# Reshaping a minibinder against a protein-glutamate methylesterase

A phenylalanine on a helix, close to a loop carrying histidine, methionine and proline, is the landmark of this binding site. The target is a protein-glutamate methylesterase from Paenibacillaceae, possibly a single domain of it. All structures and binding effects described here came from prediction, not from laboratory experiments.

Target sequence: MSGLPANLNGSLVIVQHMPAGFTRSLAQRLDSLCAISVMEAEDNQPLRKGCAYIAPGNYHMEVCQKRDGTFYLSLNQKELRAGHRPSVDVLFESISRLSYSAKHAIIMTGMGSDGTAGIKAMKETGIQTVIAEDESTCIVFGMPRAAIQAGVVDKVVPLHEISDQLVRCLNC

Starting binder: SSEALRRLLLFLRLPPQLAARRAGIPPPPNSYIDRYIPPEEIEEFERWFDEVAGDEPFDPSAAIFLFD

Predicted structure:
Amino acid sequence: MSGLPANLNGSLVIVQHMPAGFTRSLAQRLDSLCAISVMEAEDNQPLRKGCAYIAPGNYHMEVCQKRDGTFYLSLNQKELRAGHRPSVDVLFESISRLSYSAKHAIIMTGMGSDGTAGIKAMKETGIQTVIAEDESTCIVFGMPRAAIQAGVVDKVVPLHEISDQLVRCLNC
Amino acid sequence: SSEALRRLLLFLRLPPQLAARRAGIPPPPNSYIDRYIPPEEIEEFERWFDEVAGDEPFDPSAAIFLFD
Repeated sequence: MSGLPANLNGSLVIVQHMPAGFTRSLAQRLDSLCAISVMEAEDNQPLRKGCAYIAPGNYHMEVCQKRDGTFYLSLNQKELRAGHRPSVDVLFESISRLSYSAKHAIIMTGMGSDGTAGIKAMKETGIQTVIAEDESTCIVFGMPRAAIQAGVVDKVVPLHEISDQLVRCLNC
Repeated sequence: SSEALRRLLLFLRLPPQLAARRAGIPPPPNSYIDRYIPPEEIEEFERWFDEVAGDEPFDPSAAIFLFD
């Protein structure tokens, strides 16, 4: 079979600070609008290339690794992290505990500093690329600014240019 | 592809934009988005999300991790 759809050579795991009840509908809508498969994450779900997984509102999402080196998602309702569930820090800290994975992080518009502690943790254990959204495209230049000020960002890129930078990293 | 990922990222930015609008925070201009997503698709998505979200306030933030 030729003509396979153009897919991302990788998996996306996504946190947006959203309440419960919105993330399933959002994922379904994005799936209908995009060539990348988009779904709300489920507990114990294996990661597949070409798919994007959105953390359900009111759940923390973590990436876990099986003994065979493959990855799956784990959901929990443990305490809010600095007022958030899901939290970017919870996701990124789980990723920092993984072995031998090629990892690229993007921190986009948002209030506060969620994500910065997690990026620091990933930098300590090895991460290939950290991109922060440039102020020019941010709605709120909080989360990217905090990460930049912490000195853990490799590239600062306007939103519409991030995909080119990221795909370039994947193909290197 | 880069185009597919760009399209996803730009749509993911729209809920935070709506949240900011509801909170009285002016978003940056959308002119760069119009080069990649037809304006009628943006308007349809925003109308849909307004209906789903109702009057519920939410944080205008987004974060993403690409995992190879």

The 68-residue binder laid its first helix against target Leu30, Ile36 and Leu159, and its third helix near the landmark, target Phe22. Its terminal strand paired with the target's strands. Each variant carried binder mutations made on the current lead, initially the starting design.

## 1. Positions 9 and 66

Alanine in place of Leu9 and isoleucine in place of Leu66 left predicted affinity about level. Ala9, in the first helix, lost target Ile162. On the strand, Ile66 gave up a backbone bond to target His104 and moved to target Phe92, Ile95 and Ala105, perhaps a compensating exchange.

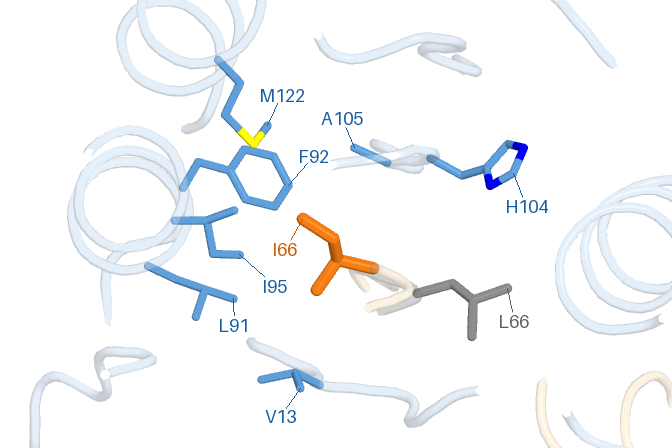
Isoleucine in place of Leu66 near target Phe92, Ile95 and Ala105, with the old side chain gray, the new one orange and target residues blue. Throughout, dashed lines are the polar contacts of just the one model drawn; the text counts only contacts that most of the models share.

## 2. Positions 2 and 9

Valine in place of Ser2, with tyrosine in place of Leu9, scored alongside the current lead. Valine, lacking a hydroxyl, replaced hydrogen bonds to target Ser163 and Asp164 with packing. The larger Tyr9 kept target Ile162 and reached Leu166.

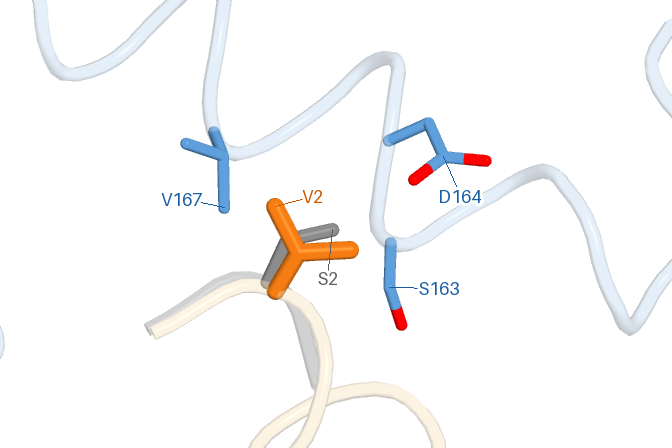
Valine in place of Ser2, with target Ser163, Asp164 and Val167.

## 3. Positions 48 and 61

Tyrosine in place of Trp48 and asparagine in place of Ser61 were predicted to diminish binding, and were dropped. Tyr48, in the third helix, retained target Ser25 and Arg29. In the loop, Asn61 lost target His17 and Met143 and bonded to the target's Met111 backbone instead. Serine may fit there better, though neither mutation was tested alone.

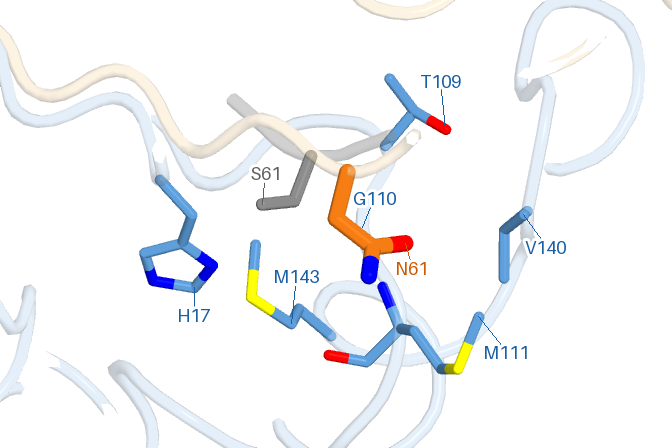
Asparagine in place of Ser61, with target His17, Met111 and Met143.

## 4. Positions 36 and 67

With glutamate in place of both Tyr36 and Phe67, predicted affinity hardly moved. Glu36, in the second helix, lost target His160. Glu67 kept its backbone pairing and target Phe71 but left the hydrophobic Leu47, Val63 and Leu98, suggesting that this packing was dispensable here.

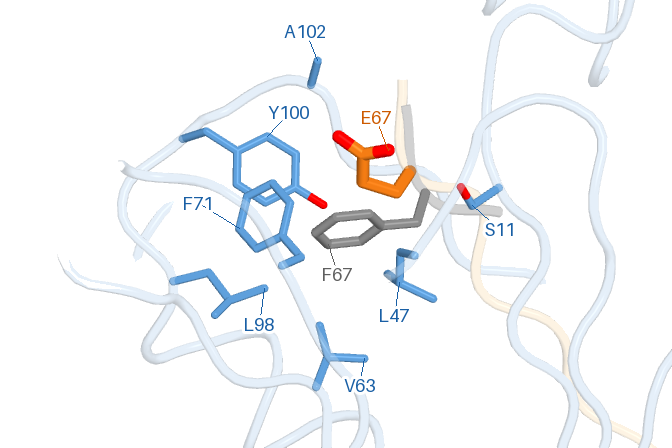
Glutamate in place of Phe67, with target Leu47, Val63 and Phe71.

## 5. Positions 53 and 62

Proline in place of Ala53 and isoleucine in place of Ala62 made little difference to the score. The loop proline lost target Phe22. Ile62 preserved alanine's backbone bonds to target Met108 and Thr109, so the strand apparently had room for branching.

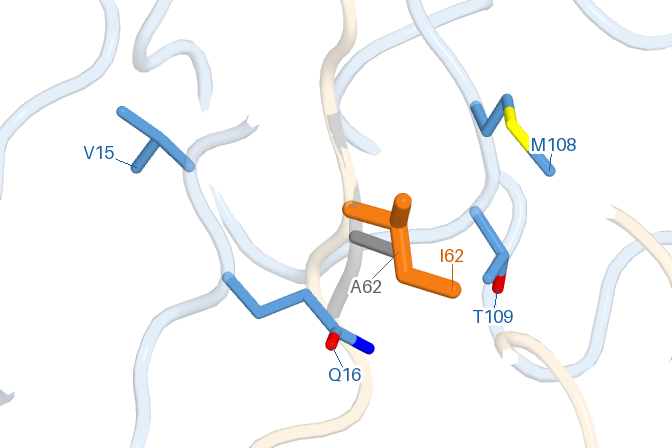
Isoleucine in place of Ala62, with target Gln16, Met108 and Thr109.

## 6. Positions 1 and 66

Methionine in place of Ser1, plus serine in place of Leu66, roughly tied the current lead. Met1 settled against target Ala6, Asn7, Leu8 and Val167, which serine had only grazed. Ser66 kept its backbone bond but lost target Leu12 and Leu170, possibly cancelling that gain.

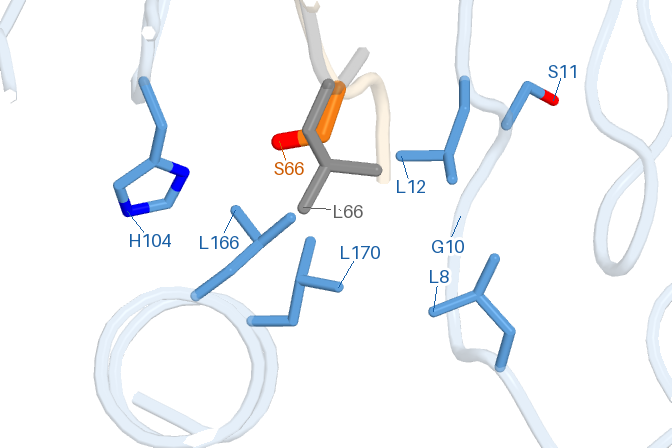
Serine in place of Leu66, with target Leu12, His104 and Leu170.

## 7. Positions 36 and 58

Glutamate in place of Tyr36 and leucine in place of Phe58 were predicted to leave binding much as before. Target His160 again lost a partner, while the loop's Leu58 spread from target Pro19 onto the nonpolar Met18 and Phe22.

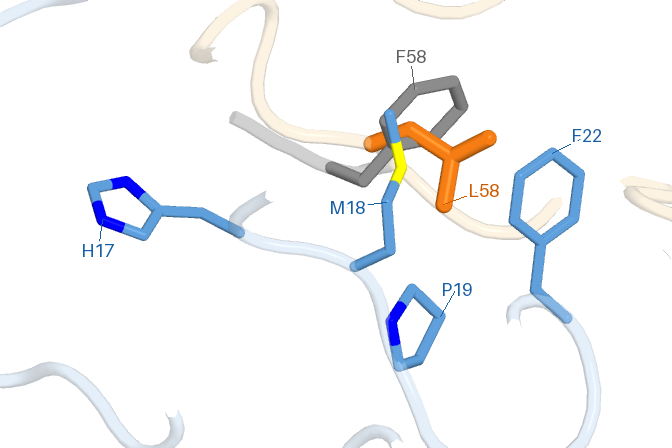
Leucine in place of Phe58, with target Met18, Pro19 and Phe22.

## 8. Positions 8 and 10

Tyrosine in place of Leu8 and phenylalanine in place of Leu10 scored neither clearly above nor below the current lead. Both rings extended the first helix's reach, Tyr8 to target Leu12, Val38 and Ala52, and Phe10 to target His160. Neighboring binder residues lost their packing on target Ile36 and Leu12.

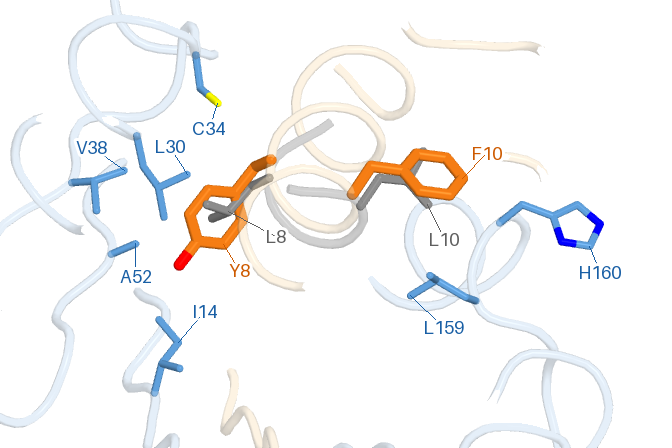
Tyrosine in place of Leu8 and phenylalanine in place of Leu10, with target Leu30, Val38, Leu159 and His160.

## 9. Positions 5 and 45

Predicted affinity held steady with methionine in place of Leu5 and histidine in place of Phe45. Met5 kept leucine's partners except target Ile36. The more polar His45, in the third helix, retained only target Leu33, letting go of Leu26, Arg29 and Leu30.

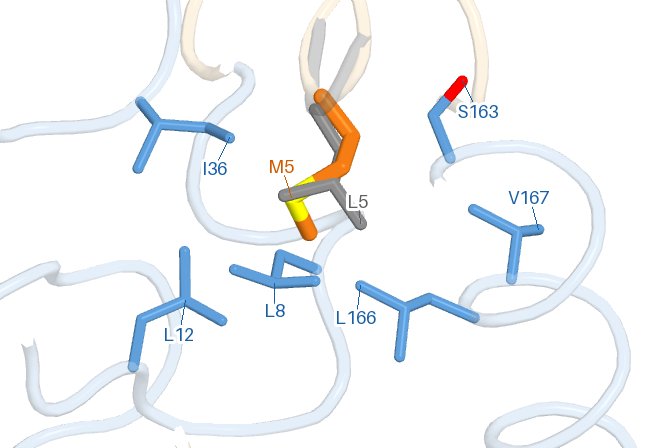
Methionine in place of Leu5, with target Leu12, Ile36 and Leu166.

## 10. Positions 58 and 65

Valine in place of Phe58 and serine in place of Phe65 gave a comparable score. Val58 shifted from target Pro19 to Met18. Ser65 shed most of the ring's packing, including target Ile95 and Met122, but kept its backbone pairing with target Val13 and bonded to the His104 backbone.

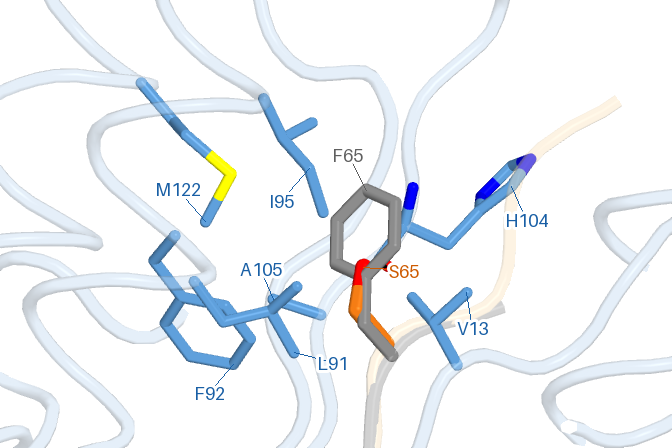
Serine in place of Phe65, with target Val13, Phe92 and His104.

## 11. Positions 48 and 53

Glutamine in place of Trp48, alongside methionine in place of Ala53, brought no clear change in predicted binding. Gln48 lost target Ser25 but hydrogen-bonded to Arg29, a plausible polar substitute for ring packing. Met53 stayed on target Phe22.

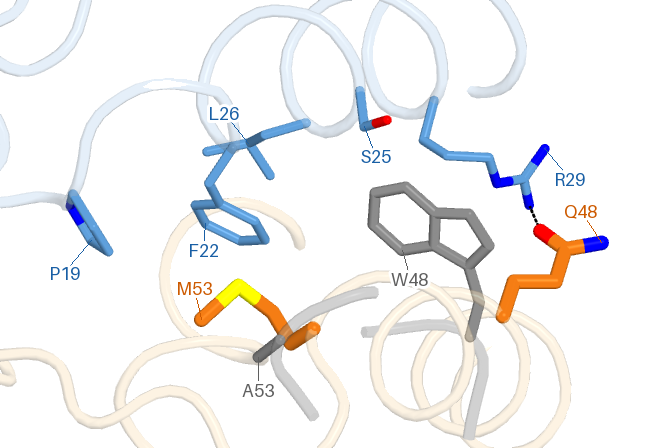
Glutamine in place of Trp48 and methionine in place of Ala53, with target Phe22, Ser25 and Arg29.

## 12. Positions 2 and 7

Asparagine in place of Ser2 and methionine in place of Arg7 were neutral by the score. Asn2 still bonded to target Asp164, but no longer to Ser163. Methionine could not replace arginine's hydrogen bond to the target's Leu33 backbone and merely brushed Cys34.

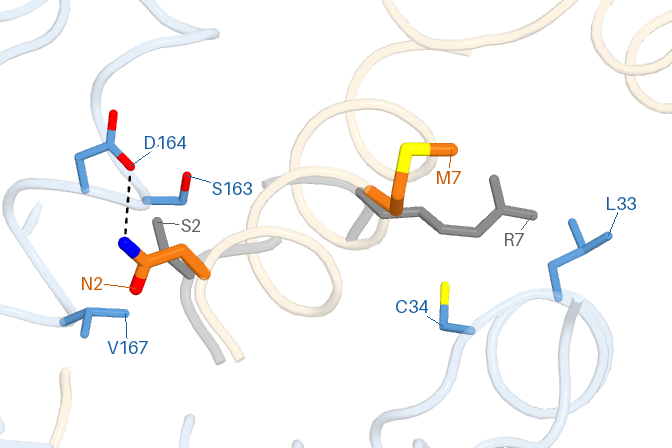
Asparagine in place of Ser2 and methionine in place of Arg7, with target Leu33, Cys34 and Asp164.

## 13. Positions 62 and 67

Valine in place of Ala62 and methionine in place of Phe67 yielded similar predicted affinity. Val62 reproduced alanine's contacts, and Met67's packing narrowed to target Phe71. Both kept their backbone bonds, which may have mattered more.

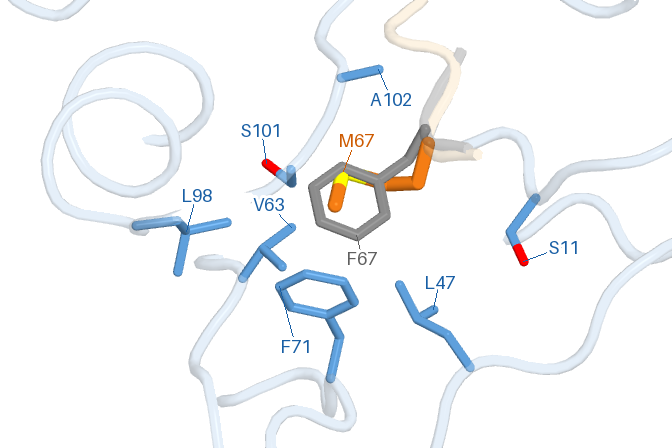
Methionine in place of Phe67, with target Ser11, Leu47 and Phe71.

## 14. Positions 12 and 45

Proline in place of Leu12 and methionine in place of Phe45 scored far below the current lead and were discarded. Pro12 lost target Leu30 and the backbone bond to Gln16. Met45 lost target Leu26 and Leu30, but histidine had lost these without penalty. That casts suspicion on proline, which lacks the amide hydrogen a helix needs, without proving it responsible.

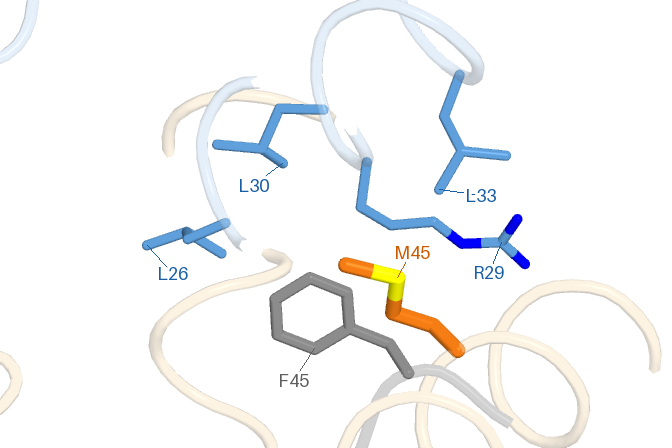
Methionine in place of Phe45, with target Leu26, Arg29, Leu30 and Leu33.

## 15. Positions 16 and 66

Asparagine in place of Pro16 and phenylalanine in place of Leu66 were predicted to boost binding, and this variant became the current lead. Asn16, in the first helix, hydrogen-bonded to target Gln16, which proline had scarcely reached. Phe66 kept leucine's contacts and added packing on target Leu8, Ser11 and His104. Either the new bond or a better-filled pocket could have helped.

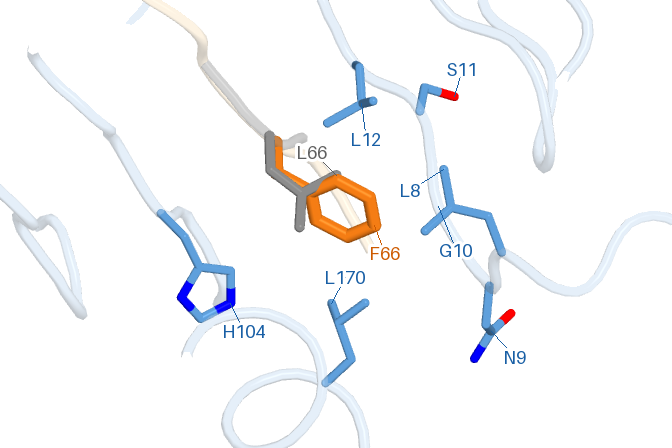
Phenylalanine in place of Leu66, with target Leu8, Leu12, His104 and Leu170.

## 16. Positions 15 and 65

Asparagine in place of Pro15 and alanine in place of Phe65 proved superior by the score, and both were carried forward. Asn15 kept target Phe22 and Leu26 but lost Met18. Ala65 retained only its backbone pairing with target Val13, and binder Asn16 lost its new bond. These contacts do not explain the gain, although removing another proline may have relaxed the helix.

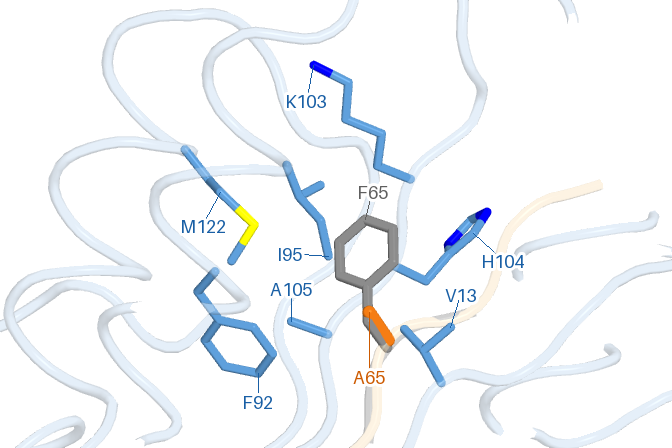
Alanine in place of Phe65, with target Val13, Phe92 and Ile95.

## 17. Positions 48 and 67

Predicted affinity was lower with isoleucine in place of Trp48 and glutamine in place of Phe67, so the current lead stood. Tryptophan had by now covered target Phe22, Ser25, Leu26 and Arg29, whereas isoleucine touched only Arg29. Gln67 packed only on target Phe71. Each ring had been replaced harmlessly before, so the combined loss or the altered lead may have mattered.

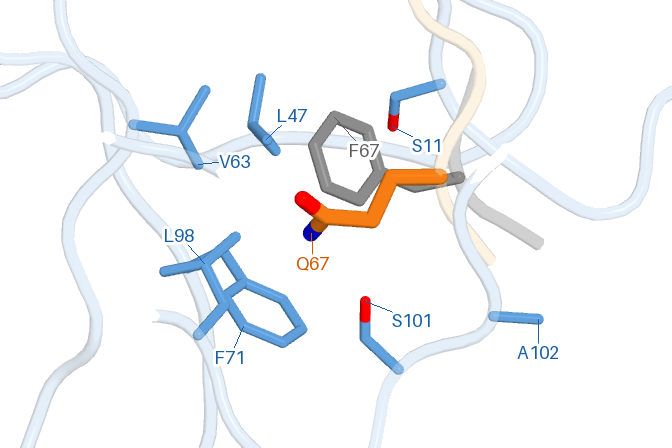
Glutamine in place of Phe67, with target Leu47, Val63, Phe71 and Leu98.

## 18. Positions 31 and 68

Alanine in place of Ser31 and arginine in place of Asp68 scored about even with the current lead and were not kept. Position 31, in a loop, remained peripheral. The terminal Arg68 traded target Leu170 for Asn9 and backbone bonds to target Ser101 and Ala102.

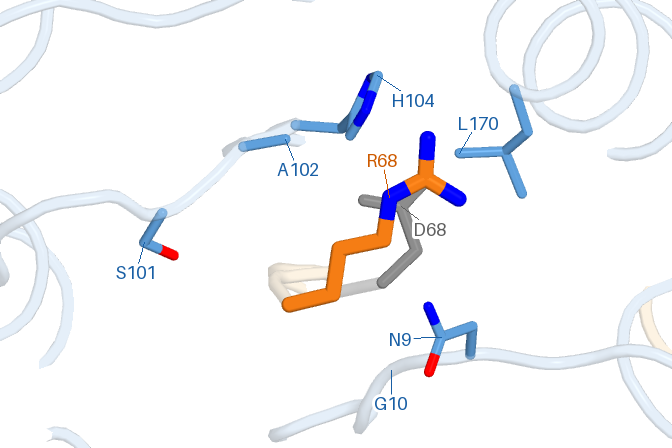
Arginine in place of Asp68, with target Asn9, Ser101, Ala102 and Leu170.

## What the predictions favor

Variant 16 was the best overall, scoring above the start with a confidently modelled interface. It carried Asn15, Asn16, Ala65 and Phe66.

Final binder: SSEALRRLLLFLRLNNQLAARRAGIPPPPNSYIDRYIPPEEIEEFERWFDEVAGDEPFDPSAAIAFFD

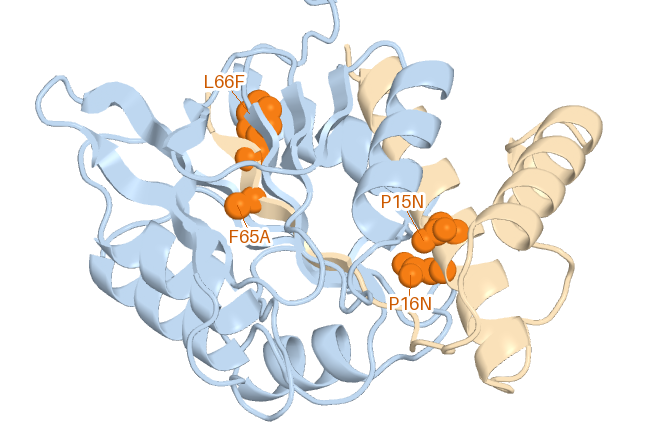
The final complex, with the target pale blue, the binder pale orange and side chains that differ from the start as orange spheres.

The predictions favor a binder strand at positions 62 to 67 whose backbone pairs with target strands on both sides. Its preferred side chains were phenylalanine at 66, against target Leu12 and Leu170, and alanine at 65, with nonpolar branching tolerated at 62. In the first helix, leucines at 5, 8 and 12 covered the hydrophobic surface around target Leu12, Leu30 and Ile36, and asparagines at 15 and 16 accompanied the gains. Serine at 61 suited target His17, while Trp48 covered the target helix from Phe22 to Arg29.

Because mutations came in pairs, these preferences remain inferences. The pairings to avoid were tyrosine at 48 with asparagine at 61, isoleucine at 48 with glutamine at 67 and, above all, proline at 12 with methionine at 45.